The target is a maleylpyruvate isomerase family mycothiol-dependent enzyme from Acidimicrobiia, possibly just one domain of it. The site is a broad surface of helices and loops, where nonpolar side chains lie among many charged ones.

Target sequence: MKNPIGEANENEIDSRRGLTGAQVLAEWNAIAAARLNTLRTADDAYFDVPAMTPTGPGTVADFLHIRVLDCWVHEQDMRRAVGRPGHLSGPAAEHTIDRLIRTIPIVVGKRAGTPDGNSVVIDITGGVQRHIICSVAGGRASLTDVEPEAPLARLTMDTETFLVLATGRRAPGTMLGSVELAGDVAVGNKIVTTLNMMI

The starting binder is a 78-residue minibinder with four helices: MSKKEEFEKLLEELSIEEVDELPEKSREFALRYLAMSIKYDDPKNPEKAVELAEKFWEWLKENGEVDPEEPRFGYVVV

A model of the two together, with the target as the first chain:
């Protein structure tokens, strides 16, 4: 199903199909430089101004956090397409991975149907290292810092595998060999196959 | 760290420093990246970013998985 942002993008893409990679980069860099300069001249109060974001009402800061995620994911798309991995660590990578992690409770609780009273642990390795604990209590899944004695399932994957799964860049069945599963394999498999948070 | 400092740090490192090989060999992804930046990142057209965000949020409520207590953090990646 095509969303209105995707439809709008096709017009811009179609009008530019004749440009070289250097021309696309030059146009992008000009916009990026102008945006950065504008943000450098803003005061801190600007970032708290209410703003609509694609994921609902928020602030200018909330909107910009989404823009960082989008930029980094598109960079990774290009790097993957040309076989030139890089930039899998650093502030933008960490920020983006942390935003993708915020929807893990929906995946663990709702999509995978993890039973009440249980926890799932997800370890991301590599460039961005994270230890994610998601516990289901009172019918609600949530992220916690409390280490479970016996998680129902544990998943281990590197940063790029998590990125690819969470952004729907590959069919998840092709990625199962890139995820180490322990505990309840059926729950783990369901998490992997429903991790995609993109539309 | 102030929010200005945070975003300067995040946005500065998003520069594509490689020469045209990366955008050239991945043209479709590069064009999608540019299309998003034209709509959302151009400081000369801030109202367009708001308009498109409003349309997407309304579409998401009708067609997506939305939890008002934990808003979806998705974005359009085509």
């Amino acid at each position: 199903m095509k969303n209105p942002i995707g439809e709008a993008n096709e017009n811009e893409i179609d009008s530019r199909r004749g440009l070289t990679g250097a021309q696309v980069l030059a146009e992008w860099n000009a916009i990026a430089a102008a945006r950065l300069n504008t943000l450098r001249t803003a005061d801190d109060a600007y970032f708290d101004v209410p703003a609509m974001t694609p994921t609902g009402p928020g602030t200018v800061a909330d909107f910009l956090h989404i823009r960082v995620l989008d930029c980094w994911v598109h960079e990774q798309d290009m790097r993957r397409a040309v076989g030139r991995p890089g930039h899998l660590s650093g502030p933008a990578a960490e920020h983006t991975i942390d935003r993708l992690i915020r929807t893990i409770p929906i995946v663990v609780g709702k999509r995978a149907g993890t039973p009440d009273g249980n926890s799932v642990v997800i370890d991301i390795t590599g460039g961005v290292q994270r230890h994610i604990i998601c516990s289901v209590a009172g019918g609600r899944a949530s992220l916690t810092d409390v280490e479970p004695e016996a998680p129902l399932a544990r998943l281990t994957m590197d940063t790029e595998t998590f990125l690819v799964l969470a952004t729907g860049r590959r069919a998840p069945g092709t990625m199962l060999g890139s995820v180490e599963l322990a505990g309840d394999v059926a729950v783990g498999n369901k998490i992997v196959t429903t991790l995609n948070m993109m539309i | 760290m102030s929010k200005k400092e945070e975003f300067e740090k995040l946005l500065e490192e998003l520069s594509i420093e490689e020469v045209d090989e990366l955008p050239e060999k991945s043209r479709e992804f590069a064009l999608r990246y540019l299309a998003m930046s034209i709509k959302y990142d151009d400081p000369k057209n801030p109202e367009k970013a708001v308009e498109l965000a409003e349309k997407f949020w309304e579409w998401l409520k009708e067609n997506g998985e939305v939890d008002p207590e934990e808003p979806r953090f998705g974005y359009v990646v085509v």

Nothing here is measured: every structure and outcome is a computed prediction. Each design makes substitutions in the binder and is compared with the parent sequence, the best one so far.

## Design 1: positions 25 and 74

What happens with glutamate in place of Lys25 and isoleucine in place of Gly74?

Result: A predicted loss, so the parent sequence stays. Position 25 has no steady contact either way, and loop position 74 only grazes the target. Elsewhere, binder Ile38 loses its packing on target Ile31, but the contacts offer no clear cause.

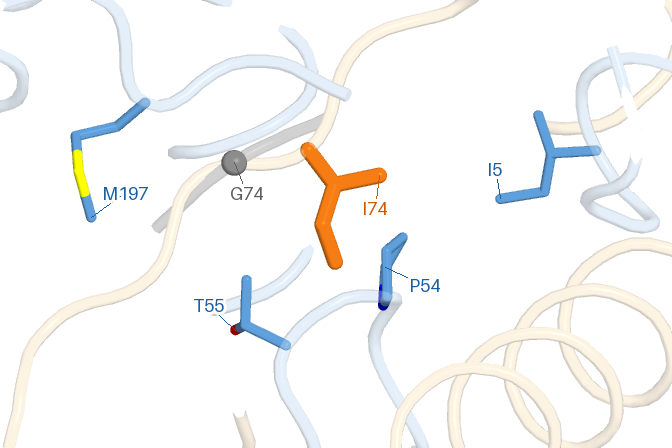
Isoleucine in place of Gly74 near target Pro54, Thr55 and Met197, with the old side chain gray, the new one orange and target residues blue. Each close-up shows one of several predicted models, with close polar atoms joined by dashes; the discussion ignores those that don't recur across predictions.

## Design 2: positions 27, 33 and 38

How does the third helix take tyrosine in place of Arg27, phenylalanine in place of Tyr33 and valine in place of Ile38?

Result: The design scores far below the parent sequence and cannot be placed reliably on the target. In the parent, Arg27 hydrogen-bonds to the target backbone, Tyr33 lies against target Trp28, Cys71, His74 and Met78, and Ile38 meets target Arg16 and Ile31. Any of the three substitutions could be responsible.

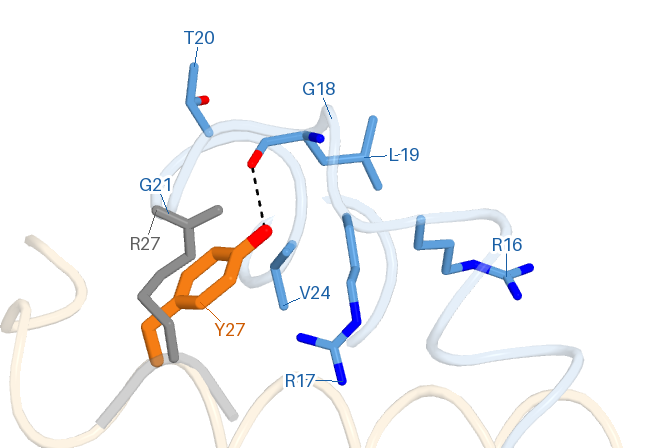
Tyrosine in place of Arg27 beside target Arg16, Arg17, Leu19 and Val24.

## Design 3: positions 4 and 33

What about methionine in place of Lys4 and glutamine in place of Tyr33?

Result: A large predicted loss, with no dependable pose. Methionine cannot make the side-chain hydrogen bonds that lysine offers the backbone of target Arg40 and Ala42, and glutamine lacks the ring that rests on target Trp28. Both may matter.

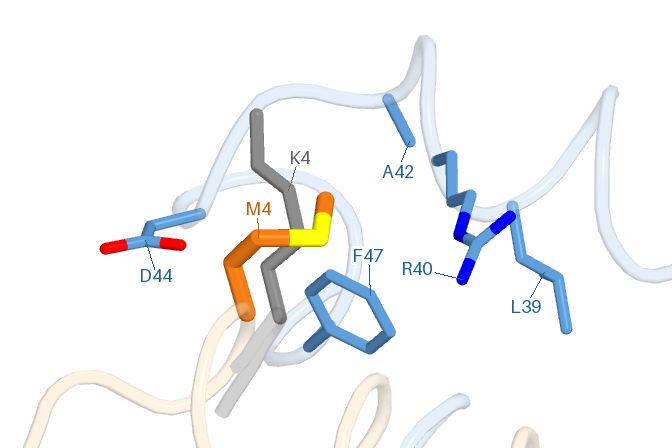
Methionine in place of Lys4 near target Arg40, Ala42 and Phe47.

## Design 4: positions 20, 38 and 49

What comes of valine in place of Asp20, valine in place of Ile38 and leucine in place of Ala49?

Result: This scores far below the parent sequence, and its placement is uncertain. Asp20 originally touches target Ala22, while Ala49 only brushes target Phe63. Valine at 38 is shared with design 2, suggesting that the shorter side chain fits poorly, though it is never tested alone.

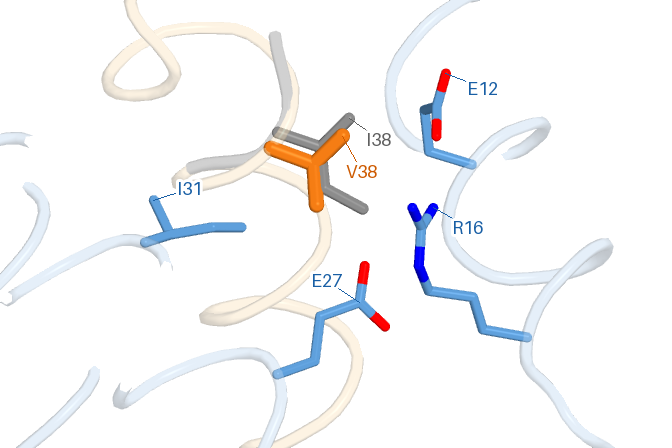
Valine in place of Ile38 near target Arg16 and Ile31.

## Design 5: positions 18, 27 and 39

How does the binder fare with leucine in place of Glu18, threonine in place of Arg27 and tyrosine in place of Lys39?

Result: A predicted loss. Leu18 and Tyr39 still touch target Arg79 and Glu12, respectively, but the salt bridges to them are gone. Thr27 loses the hydrogen bonds to the backbone of target Arg17 and Leu19. The new packing apparently does not repay these polar contacts.

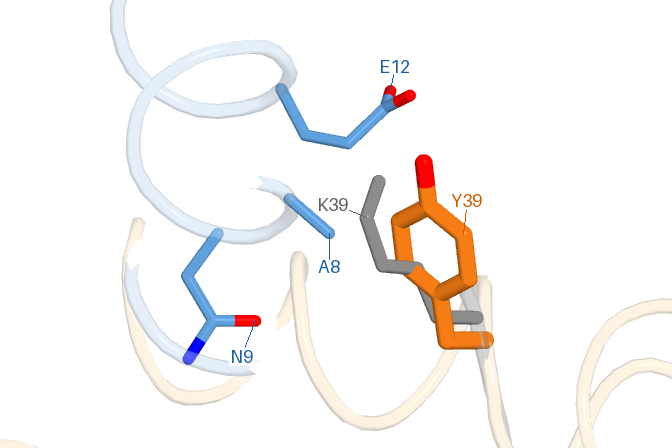
Tyrosine in place of Lys39 beside target Ala8, Asn9 and Glu12.

## Design 6: positions 16, 33 and 36

What follows from glycine in place of Ile16, phenylalanine in place of Tyr33 and serine in place of Met36?

Result: It scores below the parent sequence and has no reliable pose. Glycine removes a side chain that lies on target Leu25 and Met78, and serine shortens one that reaches target Ile5, Asn9 and Asp70. Tyr33 again looks sensitive, although it always changes in company.

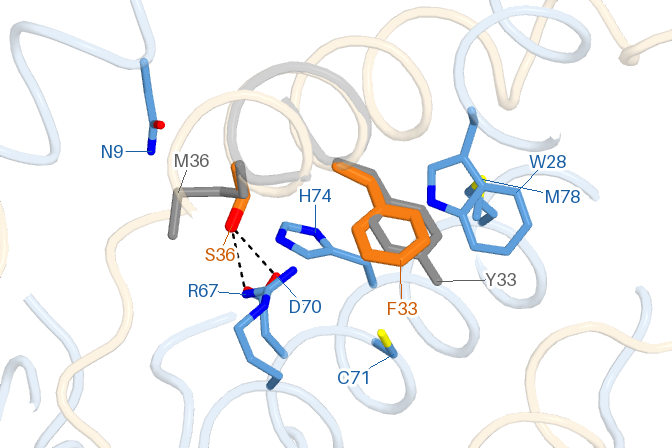
Phenylalanine in place of Tyr33 and serine in place of Met36 near target Trp28, Asp70 and His74.

## Design 7: positions 23, 25 and 27

What do methionine in place of Pro23, glutamate in place of Lys25 and tyrosine in place of Arg27 do together?

Result: A predicted gain, and this becomes the parent sequence. Two second-helix positions that had no steady contact now engage: Met23 settles against target Leu25, Trp28 and Met78, and Glu25 forms a salt bridge with target Arg84. Tyr27 keeps the backbone hydrogen bonds and adds packing on target Leu19, Gly21 and Val24.

Glu25 and Tyr27 each appeared in a lower-scoring design, so their value may depend on their partners. Flexible, nonpolar methionine suits its patch, but cannot take sole credit.

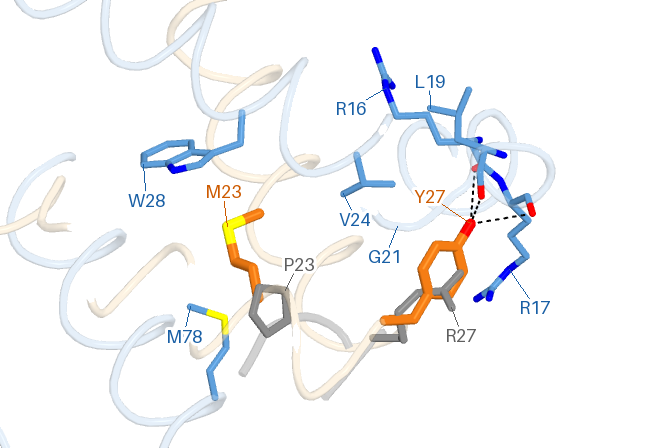
Tyrosine in place of Arg27 and methionine in place of Pro23 near target Leu19, Val24, Trp28 and Met78.

## Design 8: positions 39, 40 and 56

What is the effect of arginine in place of Lys39, lysine in place of Tyr40 and methionine in place of Phe56?

Result: The design scores level with the parent sequence, which is kept. Arg39 preserves the salt bridge that Lys39 now makes with target Asp70, but sits near the like charge of target Arg67. Lys40 trades a hydrogen bond to that aspartate for a salt bridge, and Met56 retains the packing on target Asn3, Ile5 and Pro54. Similar contacts plausibly explain the tie.

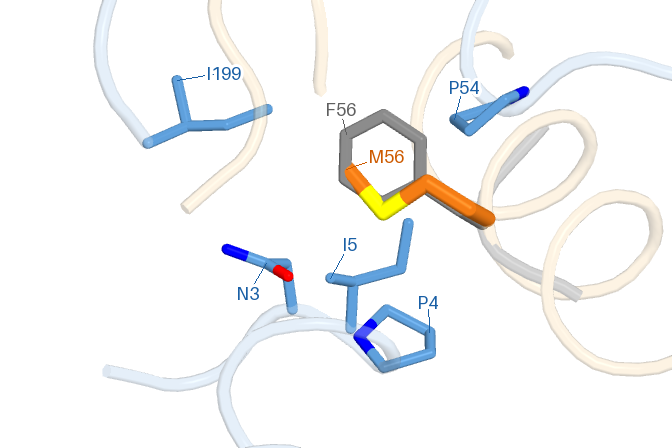
Methionine in place of Phe56 near target Asn3, Ile5, Pro54 and Ile199.

## Design 9: positions 8 and 20

What changes with aspartate in place of Glu8 and glutamate in place of Asp20?

Result: The prediction hardly moves, and neither is kept. The shorter Asp8 loses touch with target Arg40, while the longer Glu20 adds target Trp28 to its contact with Leu25. These may offset each other or simply matter little.

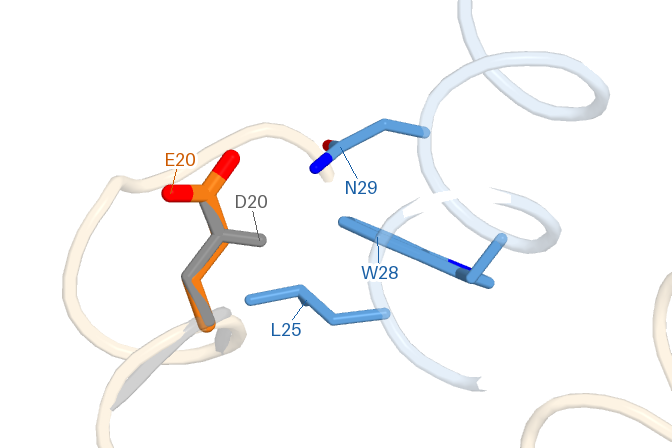
Glutamate in place of Asp20 beside target Leu25, Trp28 and Asn29.

## Design 10: positions 28, 31 and 65

How about aspartate in place of Glu28, methionine in place of Leu31 and phenylalanine in place of Glu65?

Result: No real predicted change, so the parent sequence stands. Salt bridges from positions 28 and 65 to target Arg17 and Arg111 disappear. Met31 still lies on target Ile13 and Arg16, and Phe65 finds target Ile199. Those bridges seem dispensable in this combination.

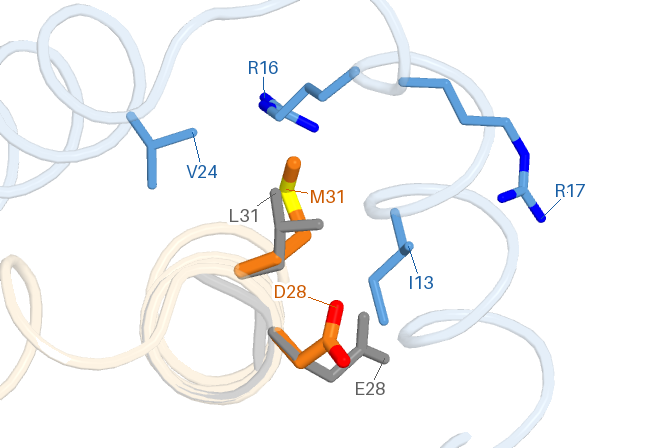
Methionine in place of Leu31 and aspartate in place of Glu28 near target Ile13, Arg16, Arg17 and Val24.

## Design 11: positions 23, 25 and 71

What happens with proline in place of Met23, lysine in place of Glu25 and arginine in place of Pro71?

Result: A large predicted loss, with the pose in doubt. The two reversions remove methionine's packing and put a positive charge where glutamate paired with target Arg84. Yet the starting binder has a pose with both, so Tyr27 or the change at Pro71, which only skims target Thr55, may also be involved.

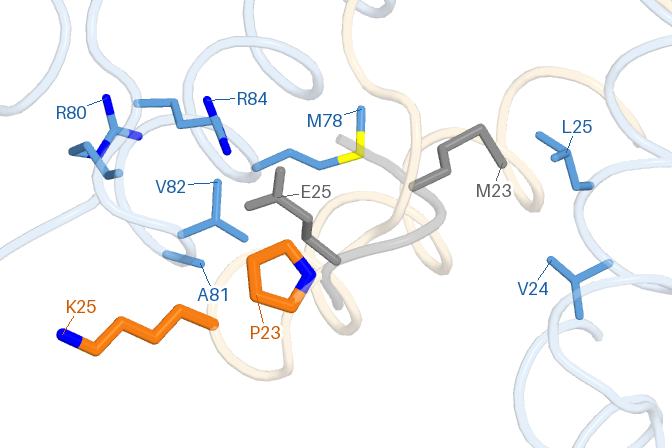
Proline in place of Met23 and lysine in place of Glu25, overlaid on the parent's pose near target Leu25, Met78 and Arg84.

## Design 12: positions 40, 49 and 52

What do tryptophan in place of Tyr40, threonine in place of Ala49 and valine in place of Leu52 bring?

Result: They score below the parent sequence. Trp40 reaches target Ile5 and Pro54 but loses the hydrogen bonds to target Arg67 and Asp70. Val52 keeps target Ile5 while letting go of Pro4 and Ala8, and Thr49 touches target Phe63 as alanine does. Positions 40 and 52 are the likelier causes.

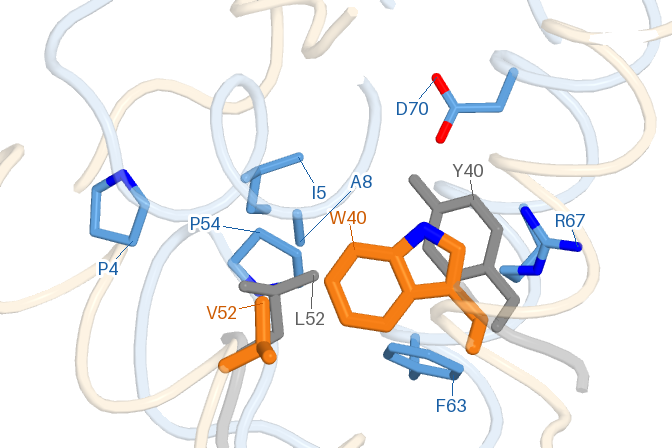
Tryptophan in place of Tyr40 and valine in place of Leu52 near target Ile5, Phe63, Arg67 and Asp70.

## Design 13: positions 10, 30 and 67

What about phenylalanine in place of Leu10, serine in place of Ala30 and glycine in place of Asp67?

Result: The design falls far below the parent sequence, without a trustworthy pose. Leu10 fits against target Val68, Pro91 and Ala92, where a ring may be too bulky. Glycine also removes a salt bridge to target Arg140, while Ala30 has only a glancing contact to lose.

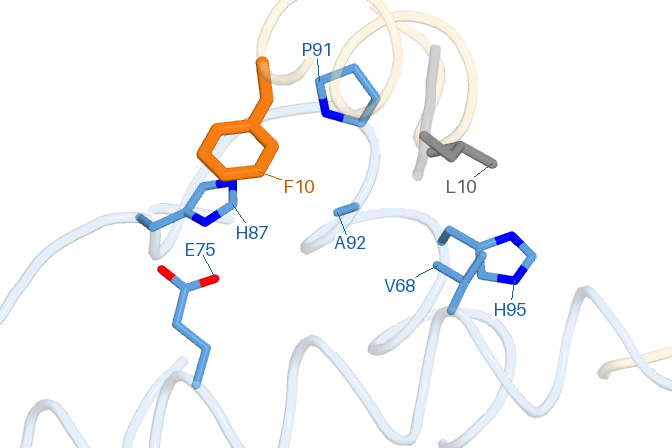
Phenylalanine in place of Leu10, overlaid on the parent's pose near target Val68, Pro91 and Ala92.

## Design 14: positions 7, 41 and 72

What comes of glutamine in place of Phe7, glutamate in place of Asp41 and lysine in place of Arg72?

Result: A large predicted loss, and no settled placement. Positions 41 and 72 keep the charges that pair with target Arg67 and Asp62, though their reach changes. The stronger suspect is polar glutamine, which replaces a ring nestled against target Phe47, Ala61, Leu64 and His65.

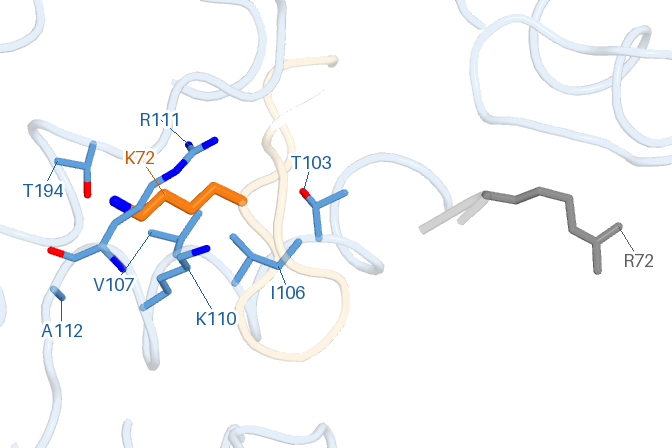
Lysine in place of Arg72, overlaid on the parent's pose near target Ile106, Lys110 and Arg111.

## Design 15: positions 36 and 53

How does the binder respond to serine in place of Met36 and leucine in place of Ala53?

Result: It scores above the parent sequence and replaces it. Ser36 gives up contact with target Cys71, keeps His74 and hydrogen-bonds to Asp70, which loses its salt bridge with binder Lys39. Leu53 meets the same target residues as alanine (Met52, Thr53, Pro54 and Phe63), perhaps filling the space better. Serine also appeared in design 6, so context may matter, and neither substitution is isolated.

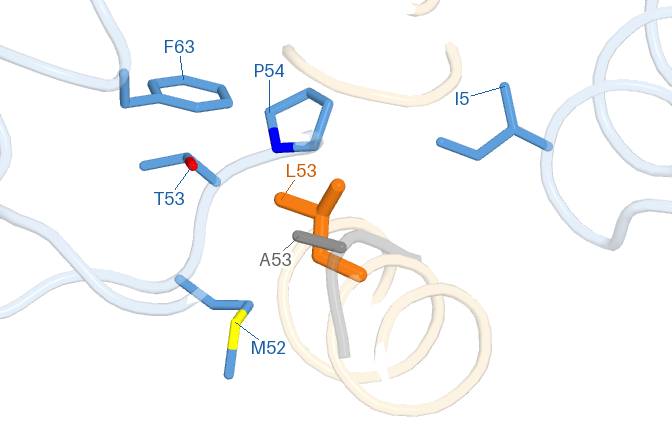
Leucine in place of Ala53 beside target Met52, Thr53, Pro54 and Phe63.

## Design 16: positions 21 and 36

What follows from lysine in place of Glu21 and proline in place of Ser36?

Result: A large predicted loss. Reversing the charge at 21 breaks a salt bridge with target Arg84, and binder Glu18 loses its bridge there too. Pro36 touches target Asn9 and Ile13 but has no hydroxyl for Asp70, and it probably strains the third helix.

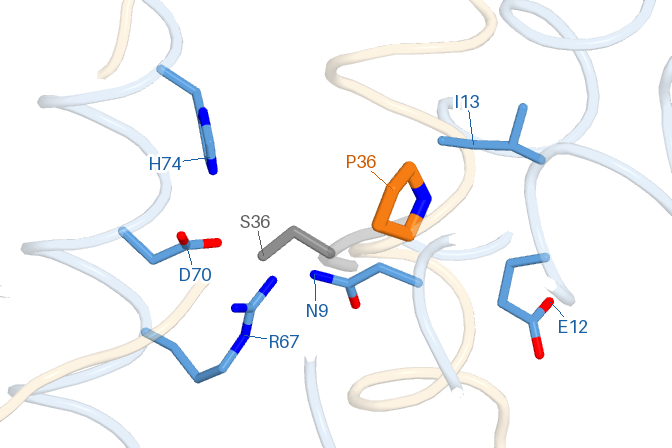
Proline in place of Ser36 near target Asn9, Ile13, Asp70 and His74.

## Design 17: positions 20, 49 and 74

What is the effect of valine in place of Asp20, leucine in place of Ala49 and isoleucine in place of Gly74?

Result: This scores far below the parent sequence, which stays. Val20 keeps target Leu25 but cannot hydrogen-bond to Asn29, and neither Leu49 nor Ile74 makes a steady contact. All three appeared in earlier losses, and the contacts alone do not explain so steep a drop.

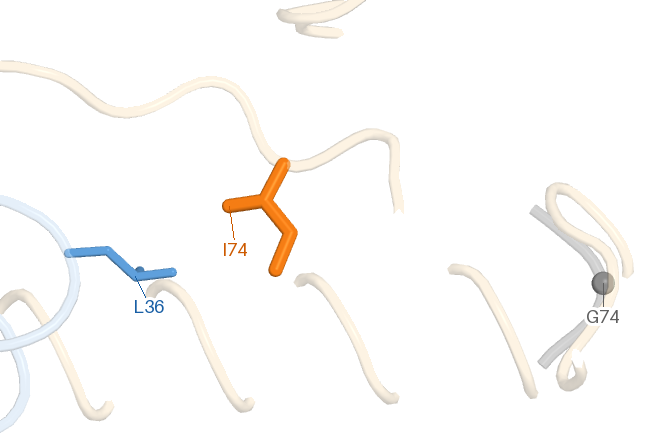
Isoleucine in place of Gly74 with target Leu36 drawn, the parent overlaid on the new pose.

## The overall best

Design 15 scores far above the starting binder and has a confidently predicted interface. It carries Met23, Glu25 and Tyr27 from design 7, plus Ser36 and Leu53.

Final sequence: MSKKEEFEKLLEELSIEEVDELMEESYEFALRYLASSIKYDDPKNPEKAVELLEKFWEWLKENGEVDPEEPRFGYVVV

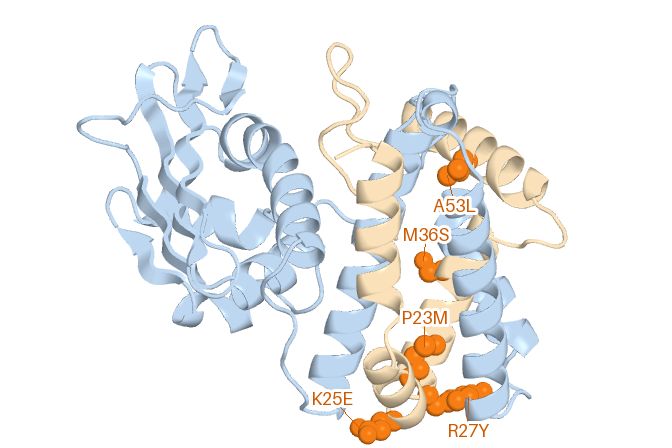
The final complex, with the target pale blue, the binder pale orange and side chains that differ from the start as orange spheres.

## What this target wants

Because substitutions come in groups, single-position preferences are inferences. The predictions favor nonpolar packing across the binder: Phe7 and Leu10 on the first helix, Met23 and Tyr33 around target Trp28 and Met78, Ile38 by target Ile31, and leucines at 52 and 53 near target Ile5 and Pro54.

Around that packing, they favor acidic binder residues at 18, 21 and 25 facing target Arg79 and Arg84, a small hydrogen-bond donor at 36 for target Asp70, and side chains at 4 and 27 that reach the target backbone, with tyrosine at 27 adding packing. Positions 8, 28, 31, 56 and 65 appear more forgiving.

They disfavor replacing binder Phe7 or Tyr33, shortening Ile38 or Leu52, putting proline at 36 or lysine opposite target Arg84, and adding nonpolar bulk at 49 or 74, where it finds little to touch.